Client: The target is a YwqK family antitoxin from a Mucilaginibacter toxin-antitoxin system.

Target sequence: MRKILLLICLFPLFTHAQKLPDFGLDKIHIVNDNQNIQAEIIPVNSDPDLYNDRFYFWYSSNRIHSTQGGYSGRLLNGNYKEFYPSKALKEEGYFKEGLKDGIWKTWNEDGNLAQQYTWKKGLLSGKFIICDGKGYIKQSGKYKNGVLSVRDSVSLWQKLEFLKKKKAVNQNTKS

Starting binder: MVYRVPLPVEKDGTRVEFEIVVPEGVRDPESLVAYAKPLHAGGMLDEDQYEALLRYAEAKRRRQ

Predicted complex (target, then binder):
């Protein structure tokens, strides 16, 4: 329980006055009815080259914006975390000069992995995983320069599950 | 080398022409949907834009 705090319990309007932590110079925290986001805006040393086919993420007017081919505010740069209203982790990853970079993961509210994608300079590049509602891999493959280049089959996952058998016997349950 | 995909969207009864630029090689309906799905999941396309893209891809598929 943490919903209704100290001073706020006496006056409904005070619940909205709960002090947000002072933002560090390089961090933002956006909290509203539908969002709970912690992101870094570490200064970029120089204006990056623009790619017209990539989506840039930037901060302005207490909002995170996503625009293709450019930006007009402070680029997100560093770690990113988004939470469900329940405070469970929803999404996590890294921005490099406004572009998604590295491994990006999303989770269901119950904590099971939902999706994982690999990005390089804002372009899908590398492995991806899509899970069912229980965190088991439903589909996987690879992107190269934004194009789906490999799609793993169900029999490949059955084969990999077989190889994992030497580690955990209970992993033989059907899914 | 870019390919522009028109995404006509209706917002509150108004038609809005949206456009997405896709990488070279993302042209056939299946590749386009595979490209757009993670963009939508990551919030780079909203629901209306994604639905318009699905309609575009389906229309291309039917022209076979």
């Amino acid at each position: 329980m943490r919903k209704i705090l100290l001073l706020i319990c006496l006056f409904p309007l005070f619940t909205h006055a709960q002090k947000l932590p002072d933002f560090g110079l390089d961090k933002i925290h956006i909290v509203n009815d539908n969002q709970n986001i912690q992101a870094e805006i570490i200064p970029v040393n120089s204006d990056p080259d623009l790619y017209n086919d990539r989506f840039y993420f930037w901060y302005s007017s207490n909002r995170i914006h996503s625009t293709q081919g450019g930006y007009s505010g402070r680029l997100l740069n560093g770690n990113y975390k988004e939470f469900y209203p329940s405070k469970a982790l929803k999404e996590e990853g890294y921005f490099k000069e406004g572009l998604k970079d590295g491994i990006w993961k999303t989770w269901n509210e119950d904590g099971n992995l939902a999706q994982q994608y690999t990005w390089k300079k804002g372009l899908l590049s590398g492995k991806f995983i899509i899970c069912d509602g229980k965190g088991y891999i439903k589909q996987s493959g690879k992107y190269k320069n934004g194009v789906l280049s490999v799609r793993d089959s169900v029999s490949l996952w059955q084969k990999l599950e077989f190889l994992k058998k030497k580690k955990a016997v209970n992993q033989n349950t059907k899914s | 080398m870019v390919y522009r995909v028109p995404l006509p969207v209706e917002k509150d009864g108004t038609r809005v022409e949206f456009e997405i630029v896709v990488p070279e090689g993302v042209r056939d309906p299946e590749s386009l949907v595979a490209y757009a799905k993670p963009l939508h999941a990551g919030g780079m396309l909203d629901e209306d834009q994604y639905e318009a893209l699905l309609r575009y891809a389906e229309a291309k598929r039917r022209r076979q």

Consultant: None of these binders has been made or tested, so all structures and outcomes are predictions.

Client: Does P38K tend to improve or spoil binding?

Consultant: It is predicted to do neither. P38, in the binder's first helix, rests against the target's Y117 and L124. With lysine, the binder sits differently and K38 only grazes target Q18, so the tie doesn't show that lysine suits the original site. The starting design remains the current lead.

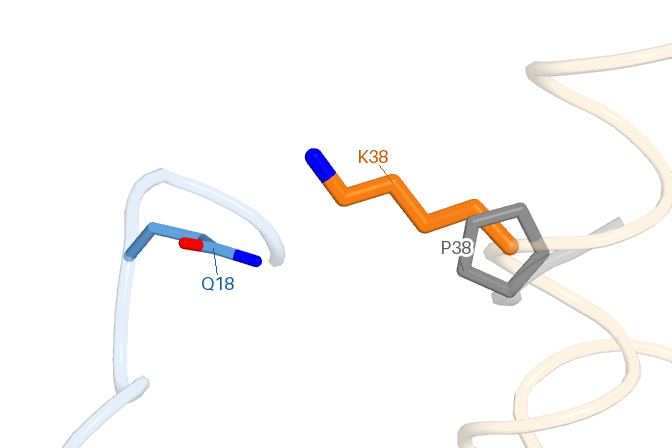
P38K near target Q18, with the old binder overlaid on the new pose, the old side chain gray, the new one orange and target residues blue. The close-ups each come from a single predicted structure, whose polar contacts are dashed; the discussion ignores those that don't recur across predictions.

Client: Does the P38A mutant hold on more tightly?

Consultant: Seemingly not; its predicted grip stays similar. Again the binder shifts, and A38 finds no lasting partner to replace Y117 and L124. The contacts don't explain why this costs nothing. Proline stays.

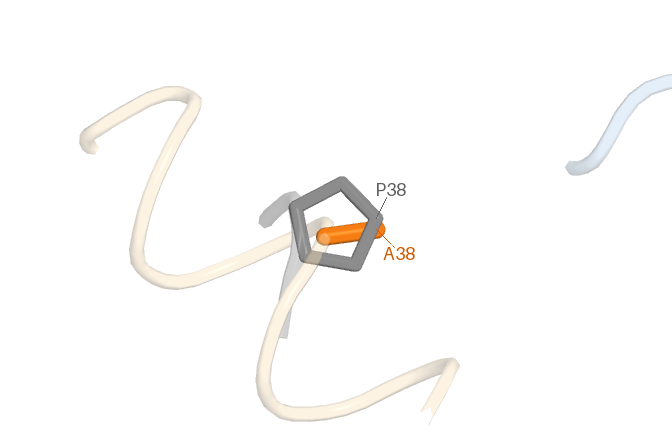
P38A, with the old binder overlaid on the new pose.

Client: Is the binder worse after Y35T?

Consultant: Yes, it is predicted to bind worse. Y35, in the first helix, lies against the target's loop residue G146, and with threonine the binder cannot be placed reliably. Glycine leaves the backbone exposed, and a broad ring may cover it better than a short, branched side chain.

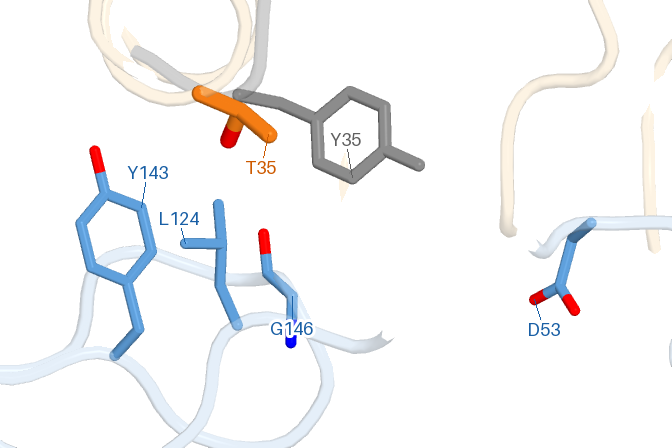
Y35T overlaid on the earlier pose, with target D53, L124, Y143 and G146.

Client: Does S31Q help or harm binding?

Consultant: It is predicted to help. S31, also in the first helix, has no consistent partner, whereas glutamine hydrogen-bonds to the backbone of target L148. Its extra length probably brings the amide within reach. This mutant becomes the current lead.

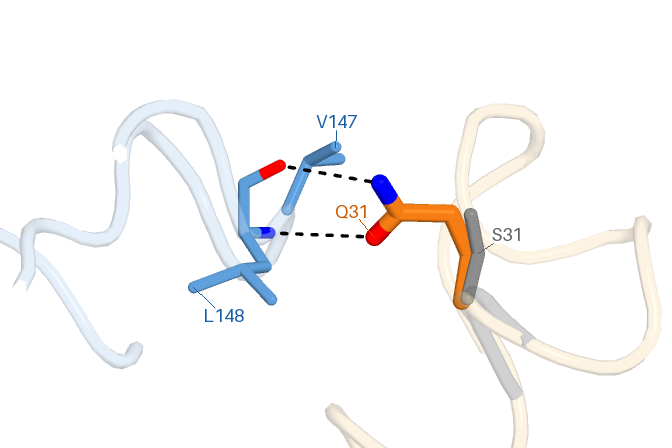
S31Q beside target V147 and L148.

Client: Does Q31E tighten the hold?

Consultant: No, the modelled grip loosens greatly. Glutamine's bond to L148 gives way to an uncertain placement of the binder. Glutamate is similar in size but charged, and cannot donate a hydrogen bond, which suggests that the target's backbone wants a donor here.

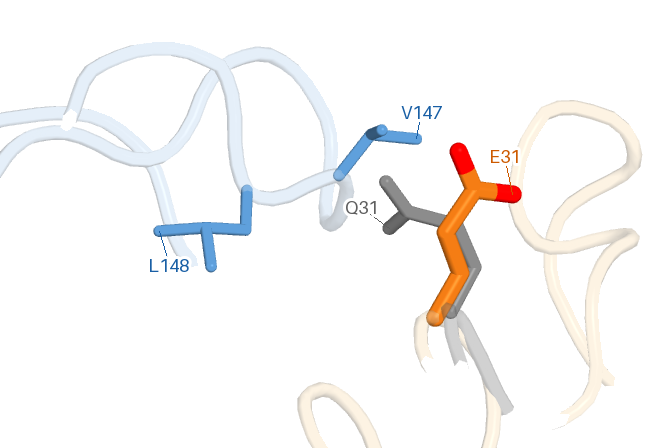
Q31E beside target V147 and L148.

Client: With Q31 in place, is P38K worse than the current lead?

Consultant: Yes, this time its predicted binding is worse. The binder repositions, and K38 makes no stable contact. A long, charged side chain probably substitutes poorly for proline's compact ring against Y117 and L124.

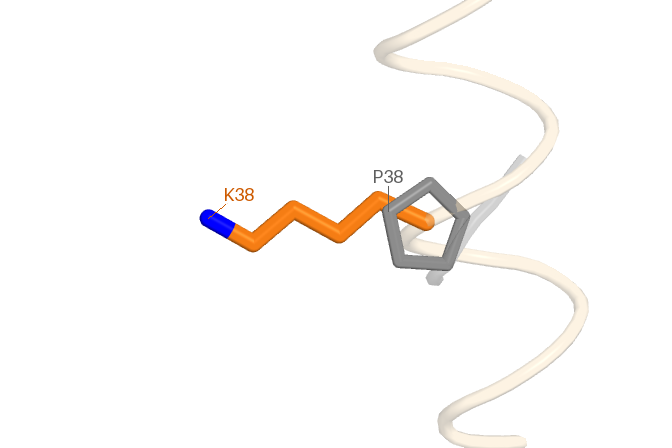
P38K, with the old binder overlaid on the new pose.

Client: Does P23R tend to improve or spoil binding?

Consultant: It is predicted to spoil it badly. P23, in the binder's second strand, only brushes target D53, L123 and N145, yet arginine leaves no dependable binding arrangement. Such light contacts hardly explain the loss; proline may be holding the backbone in a useful shape.

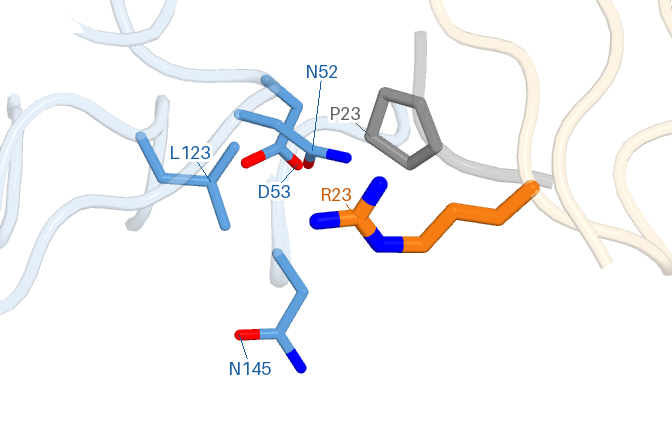
P23R overlaid on the earlier pose, with target N52, D53, L123 and N145.

Client: Does the M44N mutant grip more firmly?

Consultant: No, its computed grip loosens. From a binder loop, M44 nestles against target F55, F57, K100 and W119. Asparagine keeps only F55 and adds a hydrogen bond to target S66, while binder L39 loses W119. The new bond apparently cannot replace methionine's flexible, nonpolar fit among aromatic rings.

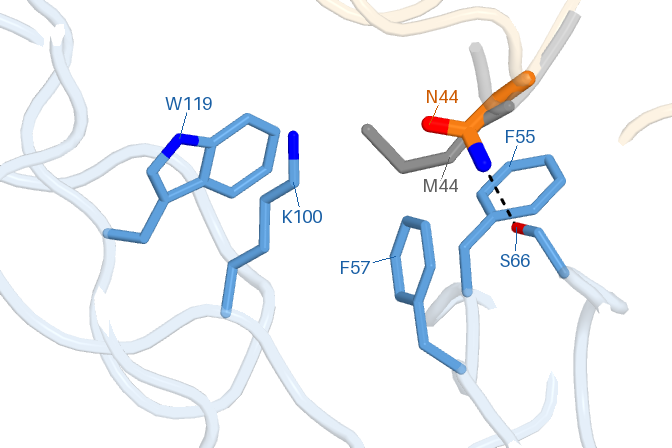
M44N among target F55, F57, S66, K100 and W119.

Client: Is the binder worse after P38R?

Consultant: Yes, it is expected to bind far worse. Proline's fit against Y117 and L124 gives way to no trustworthy pose. Arginine's bulk and charge plausibly both disagree with this hydrophobic patch.

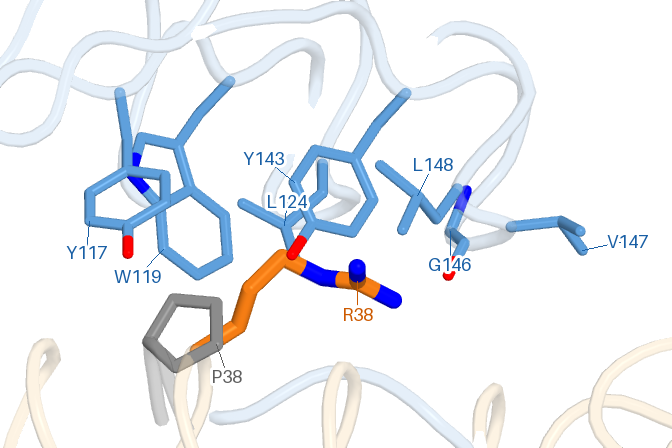
P38R overlaid on the earlier pose, near target Y117, W119, L124 and Y143.

Client: Does Y35K improve binding or spoil it?

Consultant: In the prediction it spoils it severely. With the ring over G146 gone, the binder has no convincing placement. Lysine has the length that threonine lacks, so the flat aromatic face may matter more than reach.

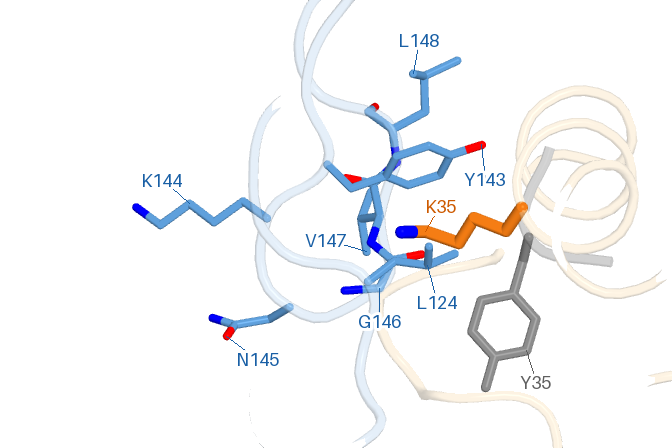
Y35K overlaid on the earlier pose, near target L124, Y143, K144 and G146.

Client: Does P38F hold the target more tightly?

Consultant: No, its predicted hold is much looser, and where the binder sits becomes unclear. Phenylalanine is nonpolar, like proline, but the space beside Y117 and L124 may be too small for it.

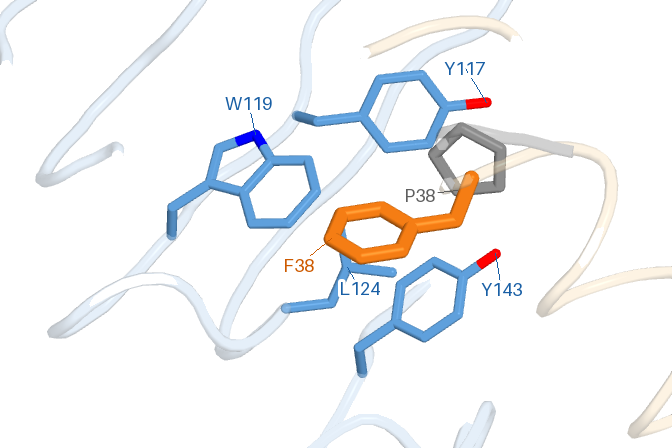
P38F overlaid on the earlier pose, with target Y117, W119, L124 and Y143.

Client: Is P38A a worse binder when made in the current lead?

Consultant: Yes, it is modelled as binding worse. The binder moves, and A38 keeps no regular contact with Y117, L124 or any other target residue. Being small seems insufficient by itself.

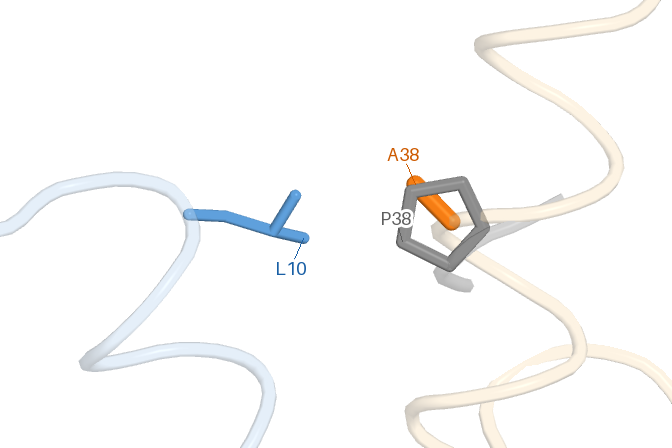
P38A near target L10, with the old binder overlaid on the new pose.

Client: Does Q31W tend to help or hurt?

Consultant: It hurts predicted binding greatly, leaving no reliable pose. Tryptophan can donate a hydrogen bond, but its rigid bulk probably cannot meet the L148 backbone as slender glutamine does.

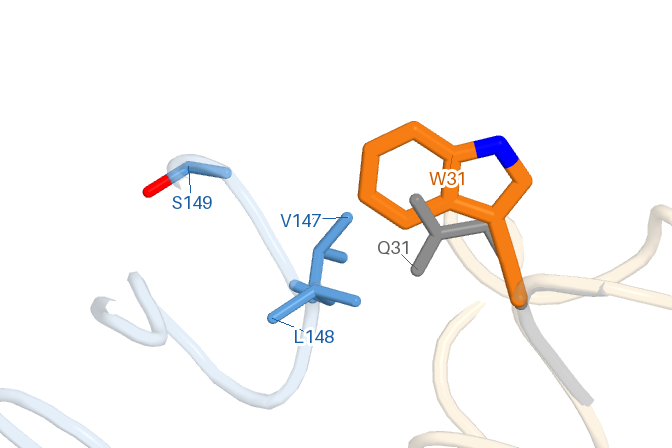
Q31W overlaid on the earlier pose, with target V147, L148 and S149.

Client: Does the V21I mutant hold on more tightly?

Consultant: Yes, it is predicted to hold far more tightly. V21, in the second strand, leans on target D53 and Q68 and makes a backbone hydrogen bond to Q68. Isoleucine keeps that bond and the D53 contact but loses the packing against Q68. Its extra carbon may fill space better, though the contacts don't explain so large a gain. The current lead now carries S31Q and V21I.

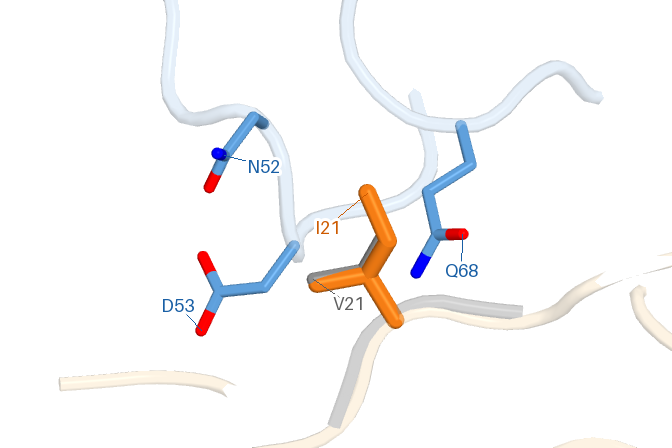
V21I beside target N52, D53 and Q68.

Client: Is the binder worse after V2T?

Consultant: No, it is predicted to bind better. V2, in the first strand, only skims target N52 and D53, while threonine settles against D53. A similarly shaped but more polar side chain may suit this polar loop, although no hydrogen bond appears. V2T joins the current lead.

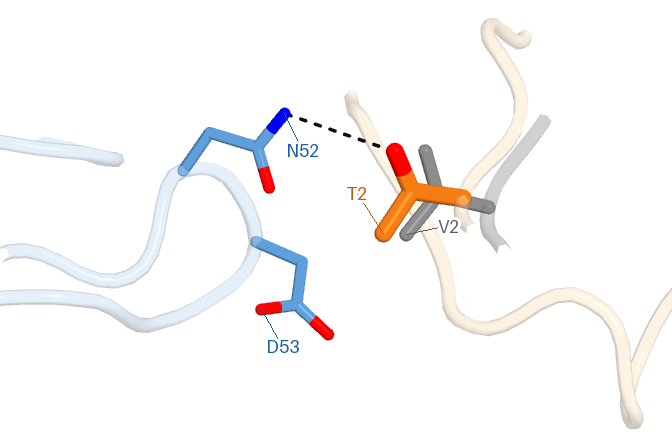
V2T beside target N52 and D53.

Client: Does P38A improve or spoil binding in this background?

Consultant: It spoils predicted binding badly. P38 now touches target W119 as well as Y117 and L124, and alanine misses W119. Elsewhere, binder Y35 trades G146 for L124 and binder G42 gains a backbone hydrogen bond to K100, but binder A34 loses L148 and L39 loses W119. Proline's ring seems to help seat the whole helix.

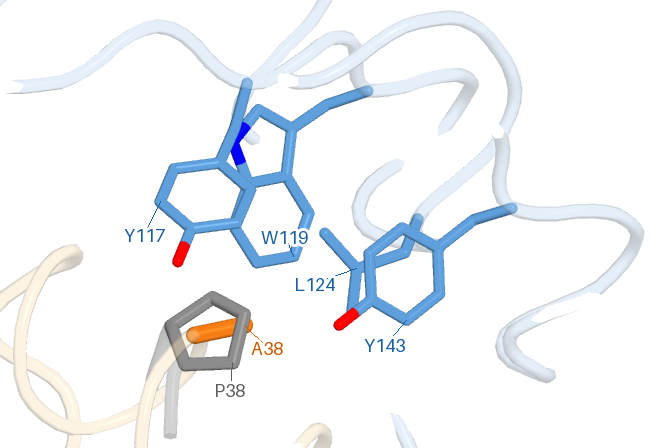
P38A among target Y117, W119, L124 and Y143.

Client: Does L45I give a tighter grip?

Consultant: Seemingly not; the computed grip stays similar. Either side chain at this binder loop position makes only glancing contact with target F55, so the branching probably matters little. L45 stays.

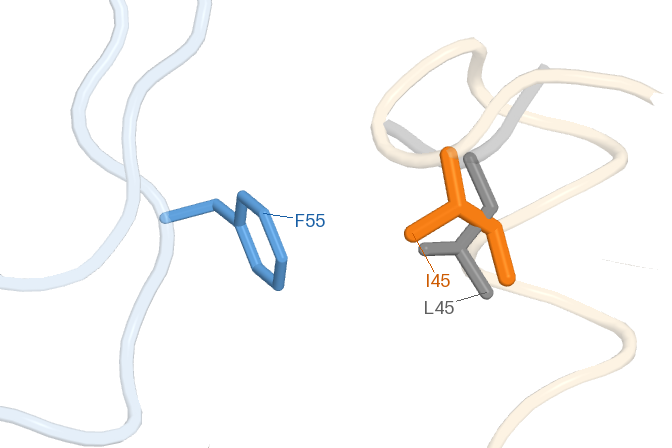
L45I beside target F55.

Client: Is M44S worse than the current lead?

Consultant: Yes, it is expected to bind worse. Like asparagine, serine keeps F55 and hydrogen-bonds to S66 but gives up F57, K100 and W119. Binder I21 gains packing against Q68, apparently too little to compensate. Methionine stays.

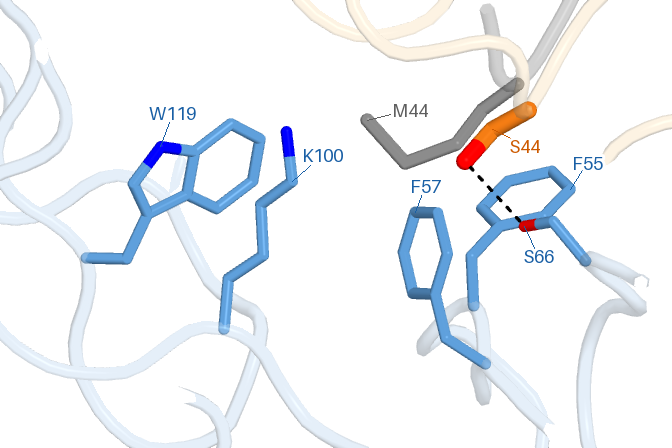
M44S among target F55, F57, S66, K100 and W119.

Client: Which design is best overall?

Consultant: The one carrying V2T, V21I and S31Q. It is predicted to bind far better than the start, with a confidently modelled interface.

Its sequence: MTYRVPLPVEKDGTRVEFEIIVPEGVRDPEQLVAYAKPLHAGGMLDEDQYEALLRYAEAKRRRQ

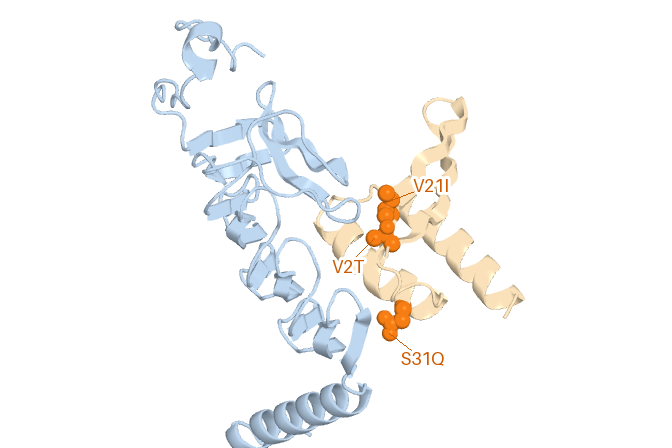
The final complex, with the target pale blue, the binder pale orange and the side chains changed by V2T, V21I and S31Q as orange spheres.

Client: What does this target want from a binder?

Consultant: The predictions favor nonpolar side chains against its aromatic strands: compact proline at binder position 38 against Y117, W119 and L124, and flexible methionine at 44 across F55, F57, K100 and W119. They also favor tyrosine at 35 over G146. Binder I20, V26, A34 and L39 add packing, A34 makes a backbone hydrogen bond to target Y143, and binder E30 forms a salt bridge with target R151, though no mutant probes these positions.

Around that core, they favor glutamine at 31 to reach the L148 backbone, isoleucine at 21 beside N52 and D53 with its backbone bonded to Q68, and threonine at 2 against D53. They argue against replacing P23 with arginine, swapping P38 for anything charged, bulky or smaller once Q31 is present, removing the ring at 35, putting glutamate or tryptophan at 31, or trading methionine's broad contact at 44 for a short side chain's hydrogen bond.